The target is an antibiotic biosynthesis monooxygenase from Actinomycetota, or one domain of it: MILEIACIEIAPENHEAFRTAITRAVDQELSASPGFIDFTLHQGIERPEAYQLHIRWETLEDHTIGFRESERFTAWREIIGGFFVAPPSLEHWSTN

The starting binder is a 64-residue minibinder: SVEEFLEFLRSKGLDELAELAREEFESGDMRILDFVREAERRGVSEEIRAEIKKRLQDVAAGFL

Co-folded model of the target and the binder:
Amino acid sequence: MILEIACIEIAPENHEAFRTAITRAVDQELSASPGFIDFTLHQGIERPEAYQLHIRWETLEDHTIGFRESERFTAWREIIGGFFVAPPSLEHWSTN
Amino acid sequence: SVEEFLEFLRSKGLDELAELAREEFESGDMRILDFVREAERRGVSEEIRAEIKKRLQDVAAGFL
């Protein structure tokens, strides 16, 4: 089991639109990808413009190959990618 | 991809901006609107700046 953490920044005027878009992107694309376990969205308290996407995968390759090389990733990018003010940072973490 | 974006800038004769973008991507300092404002400061047309913004958004989305 692998935790993906993506850190993103959203322009202040786009928070509501982003929350709507990310909900749709998760429901339509991310959650249907083989090996997806769950998703949570976290907004920064000290920096409210920042979000973390927490995504659990059965294996690292379920994200880095299965999802990222799929048509679902293309659709995912199209739904939410226009909101980013900078390239996201992204890392994978093992549990325990 | 970042390289495709850099090639786009070079194809428009914007080699110095391409080097700046390469450095900012490498260092993790790229901020899309700041880069577009730098292009404006250097006299890049509004049409090309709009294309820069669109391409940078696509590149940033690829980091997911």
């Amino acid at each position: 089991m692998i935790l993906e953490i993506a850190c993103i920044e959203i322009a202040p005027e786009n928070h509501e639109a982003f929350r709507t878009a990310i909900t749709r992107a998760v429901d339509q694309e991310l959650s249907a990808s083989p090996g997806f376990i769950d998703f949570t969205l976290h907004q920064g308290i000290e920096r409210p413009e920042a979000y973390q996407l927490h995504i659990r995968w059965e294996t690292l390759e379920d994200h880095t190959i299965g999802f990222r090389e799929s048509e679902r990733f293309t659709a995912w990018r199209e739904i939410i990618g226009g909101f980013f003010v900078a390239p996201p940072s992204l890392e994978h973490w093992s549990t325990n | 991809s970042v390289e495709e974006f850099l090639e786009f800038l070079r194809s428009k004769g914007l080699d110095e901006l391409a080097e700046l973008a390469r450095e900012e991507f490498e260092s993790g300092d790229m901020r899309i609107l700041d880069f577009v404002r730098e292009a404006e400061r250097r006299g890049v047309s509004e049409e090309i700046r709009a294309e820069i913004k669109k391409r940078l958004q696509d590149v940033a989305a690829g980091f997911l």

The site includes a target loop running from F84 to P88, a helical stretch from F73 to G82, the nearby H63 and R68, and strand residues such as A6 and E9. The binder meets it with residues 25 and 30 to 32, its fourth helix and its terminal residue, 64. Every structure and outcome here is a model's prediction, and none has been checked by experiment. Each round edits the working design, the best so far, and is judged against it.

Is predicted binding worse or better with R to M at binder position 31? Worse. R31, in a loop just before the third helix, forms a salt bridge with the target's E9. Methionine is long but uncharged, and the model no longer places the binder with confidence. The missing charge pair is a likely cause, and R31 stays.

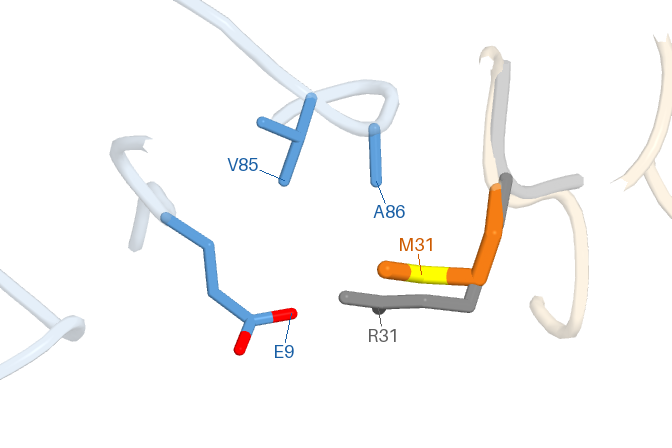
R to M at position 31 near the target's E9, V85 and A86, with the old side chain gray, the new one orange and target residues blue. Throughout, dashed lines are the polar contacts of just the one model drawn; some don't hold up in repeat predictions, and the text doesn't count them.

Do F to L at position 25 and L to M at position 64 together disrupt the binder's modelled association with the target? No, association is promoted. In the second helix, F25 rests on the target's P87, which L25 only grazes. At the chain's end, M64 keeps leucine's contacts with the target's F73, W76, F84 and P88 and reaches A6, while giving up I80 and a backbone hydrogen bond to R68. The binder's A60 and A61 also settle against F84. Flexible methionine may suit this hydrophobic pocket, but neither edit can be credited alone. Both enter the working design.

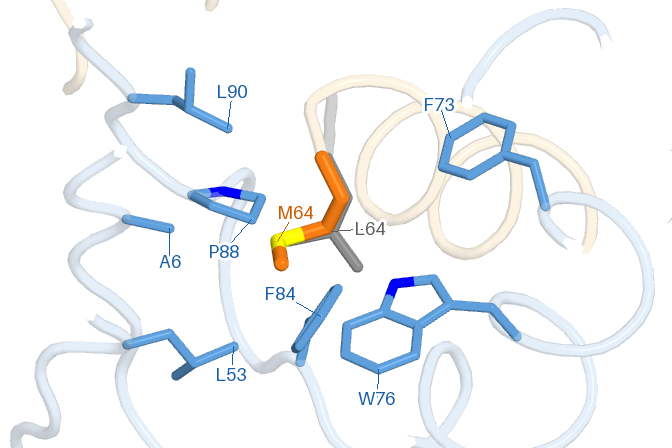
L to M at position 64 among the target's A6, F73, W76, F84 and P88.

After R to I at position 31 and A to E at position 61, is the binder expected to bind more or less avidly? Far less avidly, it seems. R31 pairs with the target's E9, and A61, in the fourth helix, lies against the target's R77 and F84. With the edits, no reliable arrangement of the complex emerges. Losing the salt bridge or putting a larger, charged group in alanine's place could each contribute. Neither edit is kept.

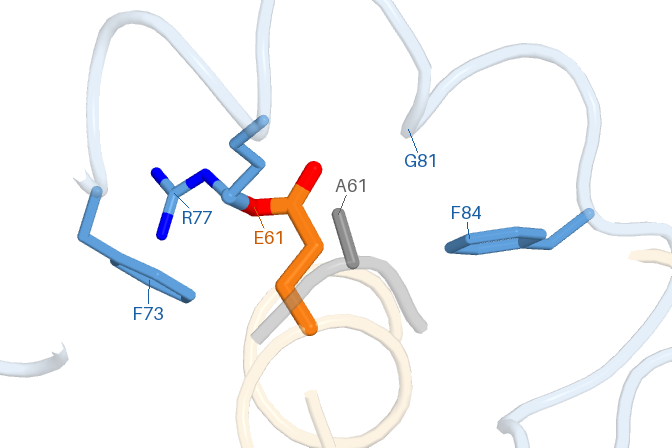
A to E at position 61 beside the target's F73, R77, G81 and F84.

Is computed binding worse or better with F to M at position 63? Better. Like the ring it replaces at the end of the fourth helix, M63 lies against the target's P87 and P88. The backbones of M63 and M64 now hydrogen-bond to the target's R68, while the binder's G62 loses that link and M64 leaves W76. A pliable nonpolar chain may cover the prolines while letting the backbone sit more favorably. M63 is carried forward.

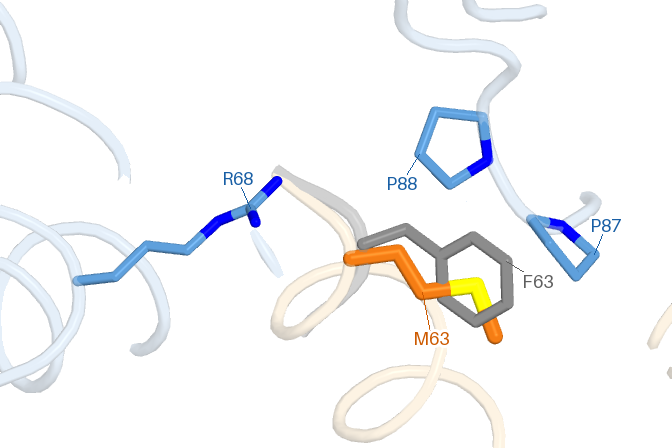
F to M at position 63 with the target's R68, P87 and P88.

Does A to D at position 61 disrupt the predicted association? Yes, association is disrupted. Aspartate gives up alanine's contacts with the target's R77 and F84, instead touching G81 and hydrogen-bonding to the backbone of G82. The binder's Q57 shifts its own bond from G82 to F84, and its I32 loses F84 and A86. The new polar contact apparently does not repay the lost packing, so A61 remains.

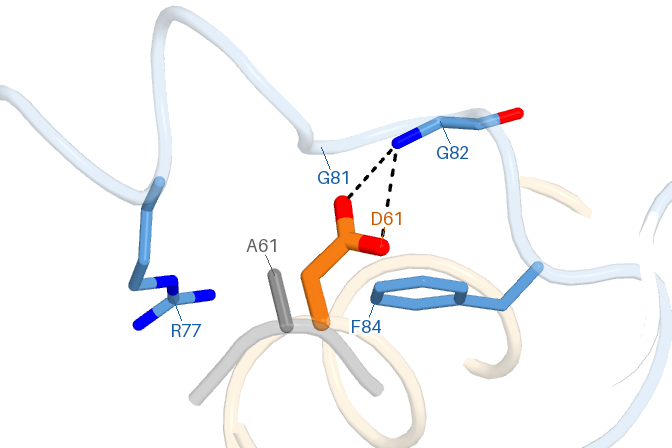
A to D at position 61 near the target's R77, G81, G82 and F84.

After M to K at position 63, does the modelled binder hold the target more or less avidly? Much less avidly, it appears. Lysine still reaches the target's P87 and P88, but its backbone makes no bond to R68, and the binder's D58 loses a salt bridge with the target's R77. A positive charge is probably unwelcome beside nonpolar prolines and an arginine. The working design keeps M63.

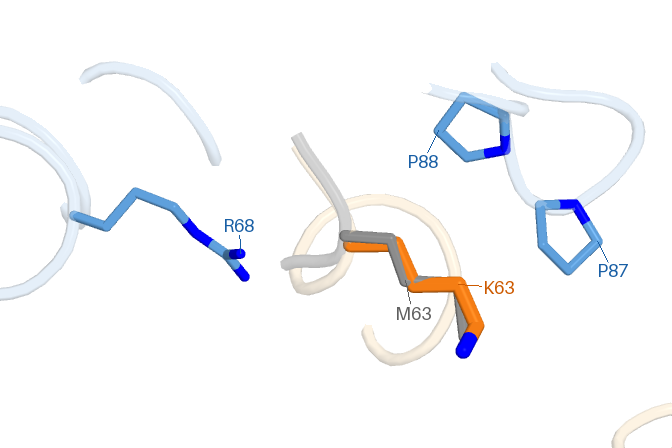
M to K at position 63 with the target's R68, P87 and P88.

Is predicted binding worse or better with D to W at position 58? Better. D58, in the fourth helix, has both a salt bridge and a backbone hydrogen bond to the target's R77. Tryptophan keeps the backbone bond and lays its ring against R77 and E78. Charged residues have nonpolar stems, and covering these may be worth more than an exposed charge pair that competes with water. W58 joins the working design.

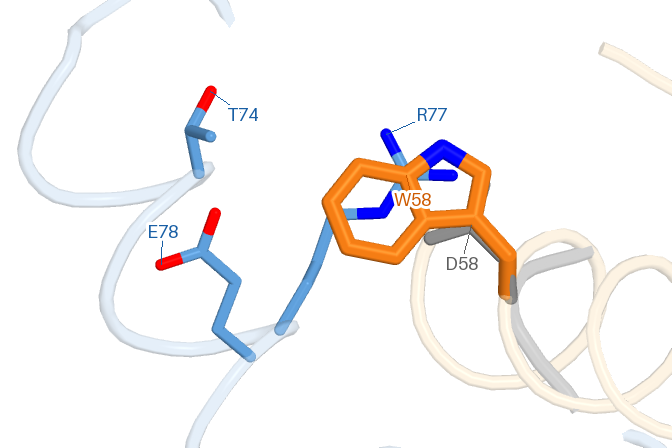
D to W at position 58 beside the target's T74, R77 and E78.

Does A to K at position 61 disrupt the computed association? Yes, severely. Alanine's methyl group fits against the target's R77 and F84, whereas with lysine the model cannot settle on how the binder sits. Since aspartate also fares poorly, this spot seems to want a small, uncharged side chain. The edit is dropped.

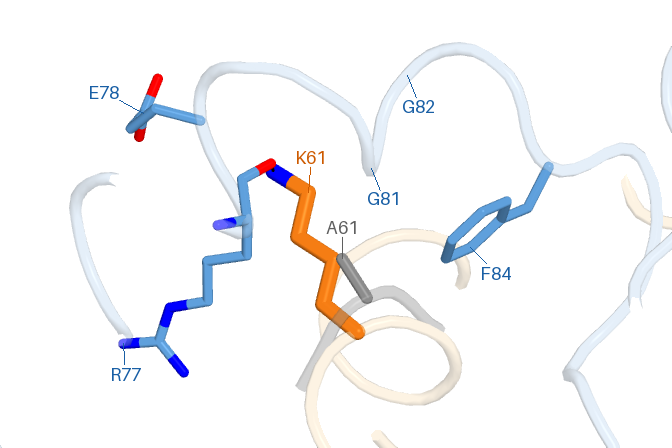
A to K at position 61 near the target's R77, E78, G81 and F84.

After W to D at position 58 and M to L at position 64, is the binder predicted to bind more or less avidly? Far less avidly. Both edits restore starting residues. D58 loses the packing on the target's R77 and E78 and keeps only the backbone bond. L64 touches W76, F84 and P88, but lacks methionine's contacts with A6 and F73 and its backbone bond to R68. The loss cannot be divided between the edits, and W58 and M64 both stay.

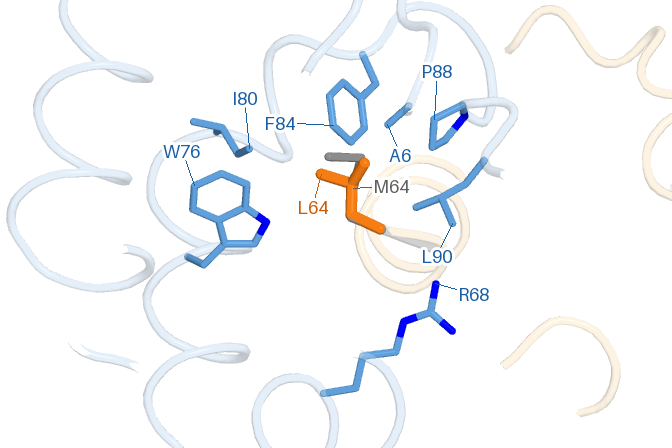
M to L at position 64 among the target's A6, R68, W76, F84 and P88.

Is modelled binding worse or better with M to Q at position 64? Much worse. Glutamine keeps the backbone bonds to the target's H63 and R68, touches A6 and L90, and even hydrogen-bonds to W76. However, it loses F73, F84 and P88. The two side chains are similar in length, which suggests that the pocket needs methionine's nonpolar character as well as its reach. M64 is retained.

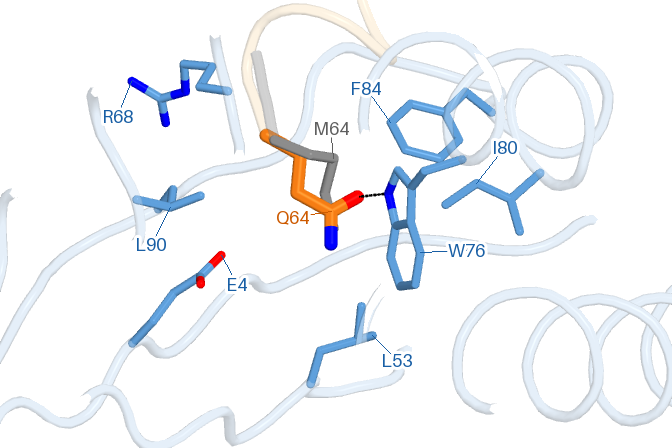
M to Q at position 64 among the target's L53, R68, W76, F84 and L90.

Does Q to S at position 57 disrupt the expected association? Yes, strongly. From the fourth helix, Q57 rests on the target's G82 and hydrogen-bonds to its backbone. Serine, probably too short to do so, merely brushes G81, and the binder's A60 and A61 come away from F84. Q57 stays.

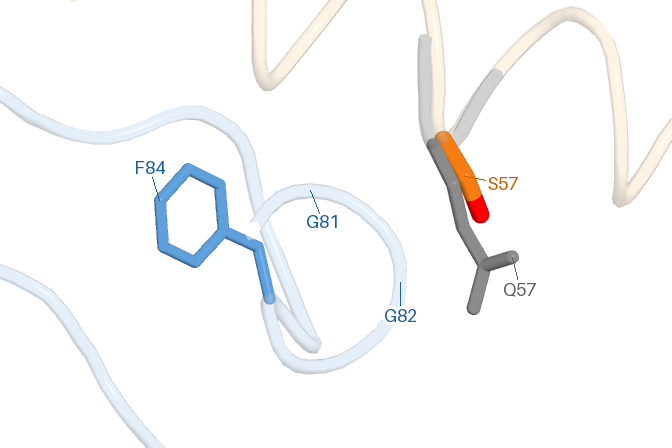
Q to S at position 57 near the target's G81, G82 and F84.

After A to V at position 60, does the binder bind more or less avidly in the model? Less avidly, it seems. Valine keeps alanine's contact with the target's F84 and adds A86 and P87, while the binder's I32 loses A86. The contacts do not readily explain the decline, though valine's branching close to the backbone often suits a helix poorly. A60 remains.

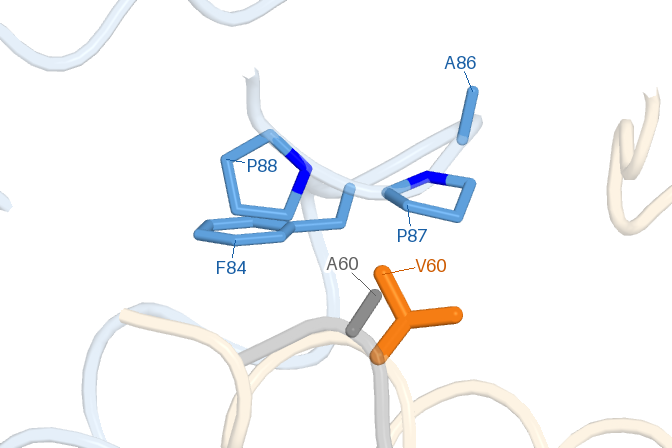
A to V at position 60 against the target's F84, A86, P87 and P88.

Is predicted binding worse or better with Q to H at position 57 and V to Y at position 59? Worse. Histidine touches the target's G81 and G82, but hydrogen-bonds to the backbone of F84 instead of G82. Next along the helix, V59 scarcely meets the target's R77, while Y59 lies against P87. The binder's M64 also loses F73. Either edit could be responsible, and neither is adopted.

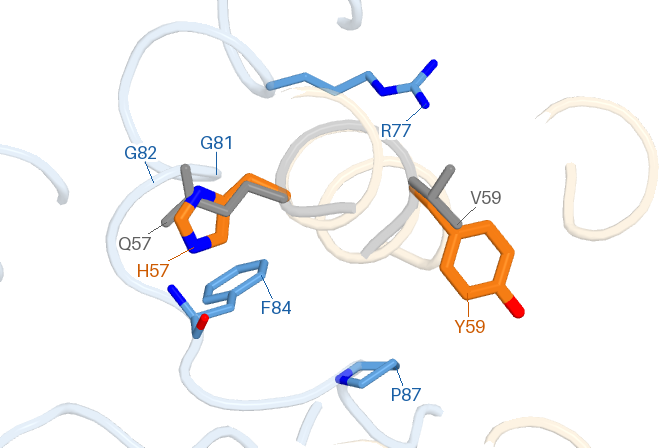
Q to H at position 57 and V to Y at position 59 with the target's R77, G81, G82, F84 and P87.

Does R to Y at position 31 disrupt the modelled association? Yes, association is disrupted. Tyrosine hydrogen-bonds to the target's E9 and touches A86, but this neutral bond replaces a salt bridge. Together with the methionine result, that suggests the positive charge itself matters. R31 is kept.

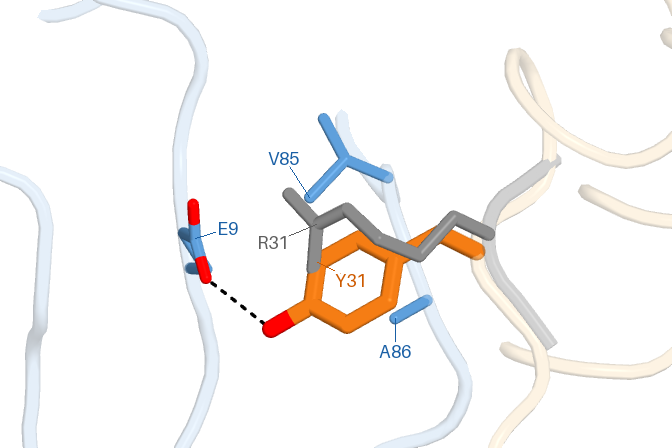
R to Y at position 31 near the target's E9, V85 and A86.

After A to F at position 60, is the binder expected to bind more or less avidly? Apparently neither; binding looks about unchanged. The ring extends alanine's contact with the target's F84 to A86, P87 and P88. Meanwhile the binder's M30 loses P87, its I32 loses A86, and a backbone bond to R68 passes from M63 to G62. Gains and losses may cancel, and size alone evidently does not explain valine's result. The working design keeps A60.

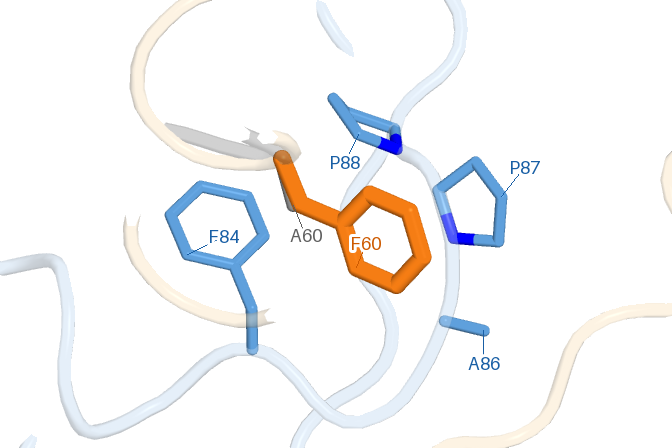
A to F at position 60 against the target's F84, A86, P87 and P88.

Is computed binding worse or better with Q to N at position 57? Far worse. Asparagine carries the same amide on a chain one carbon shorter. It touches the target's G81 and G82 but misses the hydrogen bond to G82's backbone. Serine and histidine lack that bond too, so glutamine's particular reach appears important. Q57 stays.

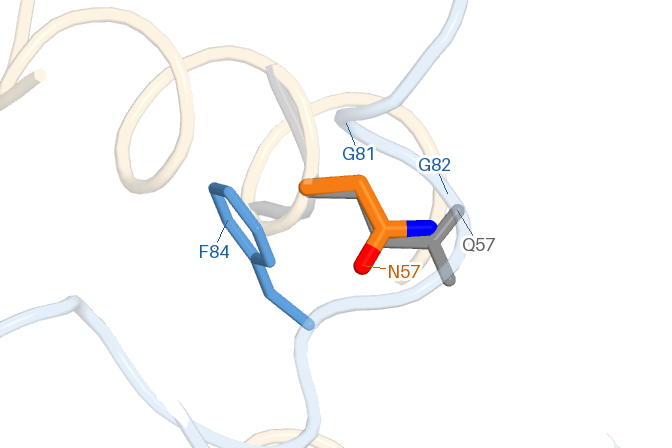
Q to N at position 57 near the target's G81, G82 and F84.

Do R to S at position 31 and M to L at position 63 disrupt the predicted association? Yes, greatly. Serine loses the salt bridge with the target's E9 and only skims V85. Leucine keeps the backbone bond to R68 and the contact with P88, but loses P87. The result agrees with the other replacements of R31, although leucine's share is unknown. Both edits are set aside.

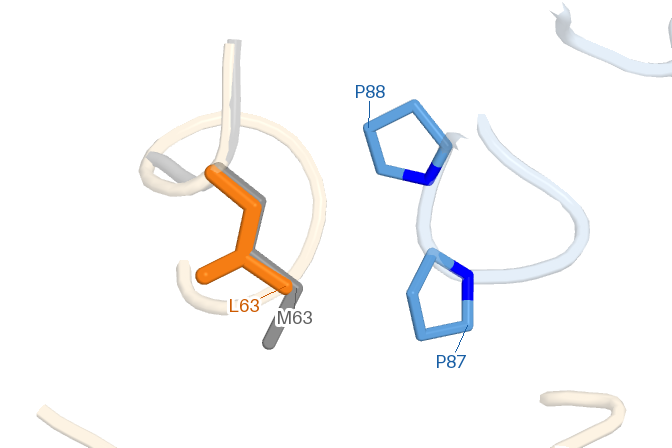
M to L at position 63 beside the target's P87 and P88.

The best design overall carries F to L at position 25, D to W at position 58, F to M at position 63 and L to M at position 64. It is predicted to bind far better than the start, with a confidently modelled interface.

Its sequence is: SVEEFLEFLRSKGLDELAELAREELESGDMRILDFVREAERRGVSEEIRAEIKKRLQWVAAGMM

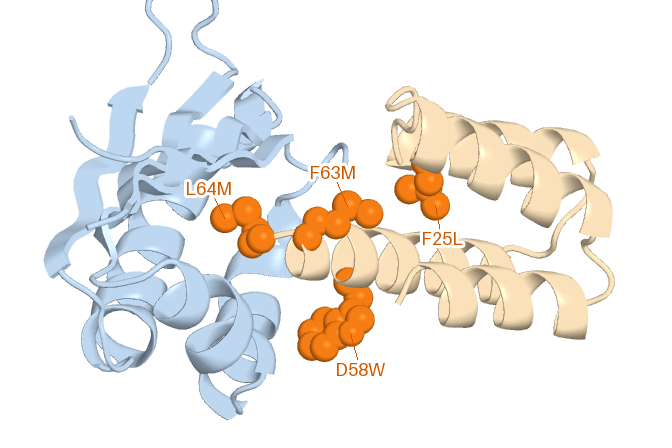
The final complex, with the target pale blue, the binder pale orange and side chains that differ from the start shown as orange spheres.

For this target, the predictions favor nonpolar packing supported by precisely placed polar bonds. They favor methionine at binder position 64, in the pocket lined by the target's A6, F73, F84 and P88, and at 63, over P87 and P88, with the binder's backbone bonding to the target's H63 and R68. Position 58 does better with tryptophan across the target's R77 and E78 than with aspartate. Arginine at 31 supplies a charge for the target's E9, and glutamine at 57 reaches the backbone of G82. Alanine suits 60 and 61, against the target's F84, with phenylalanine tolerated at 60. The binder's M30 and I32 stay against the target's loop, though neither is varied, and L25 is never tested alone. The predictions argue against removing the charge at 31, shortening 57, placing valine at 60, charging 61 or 63, and putting a polar amide at 64.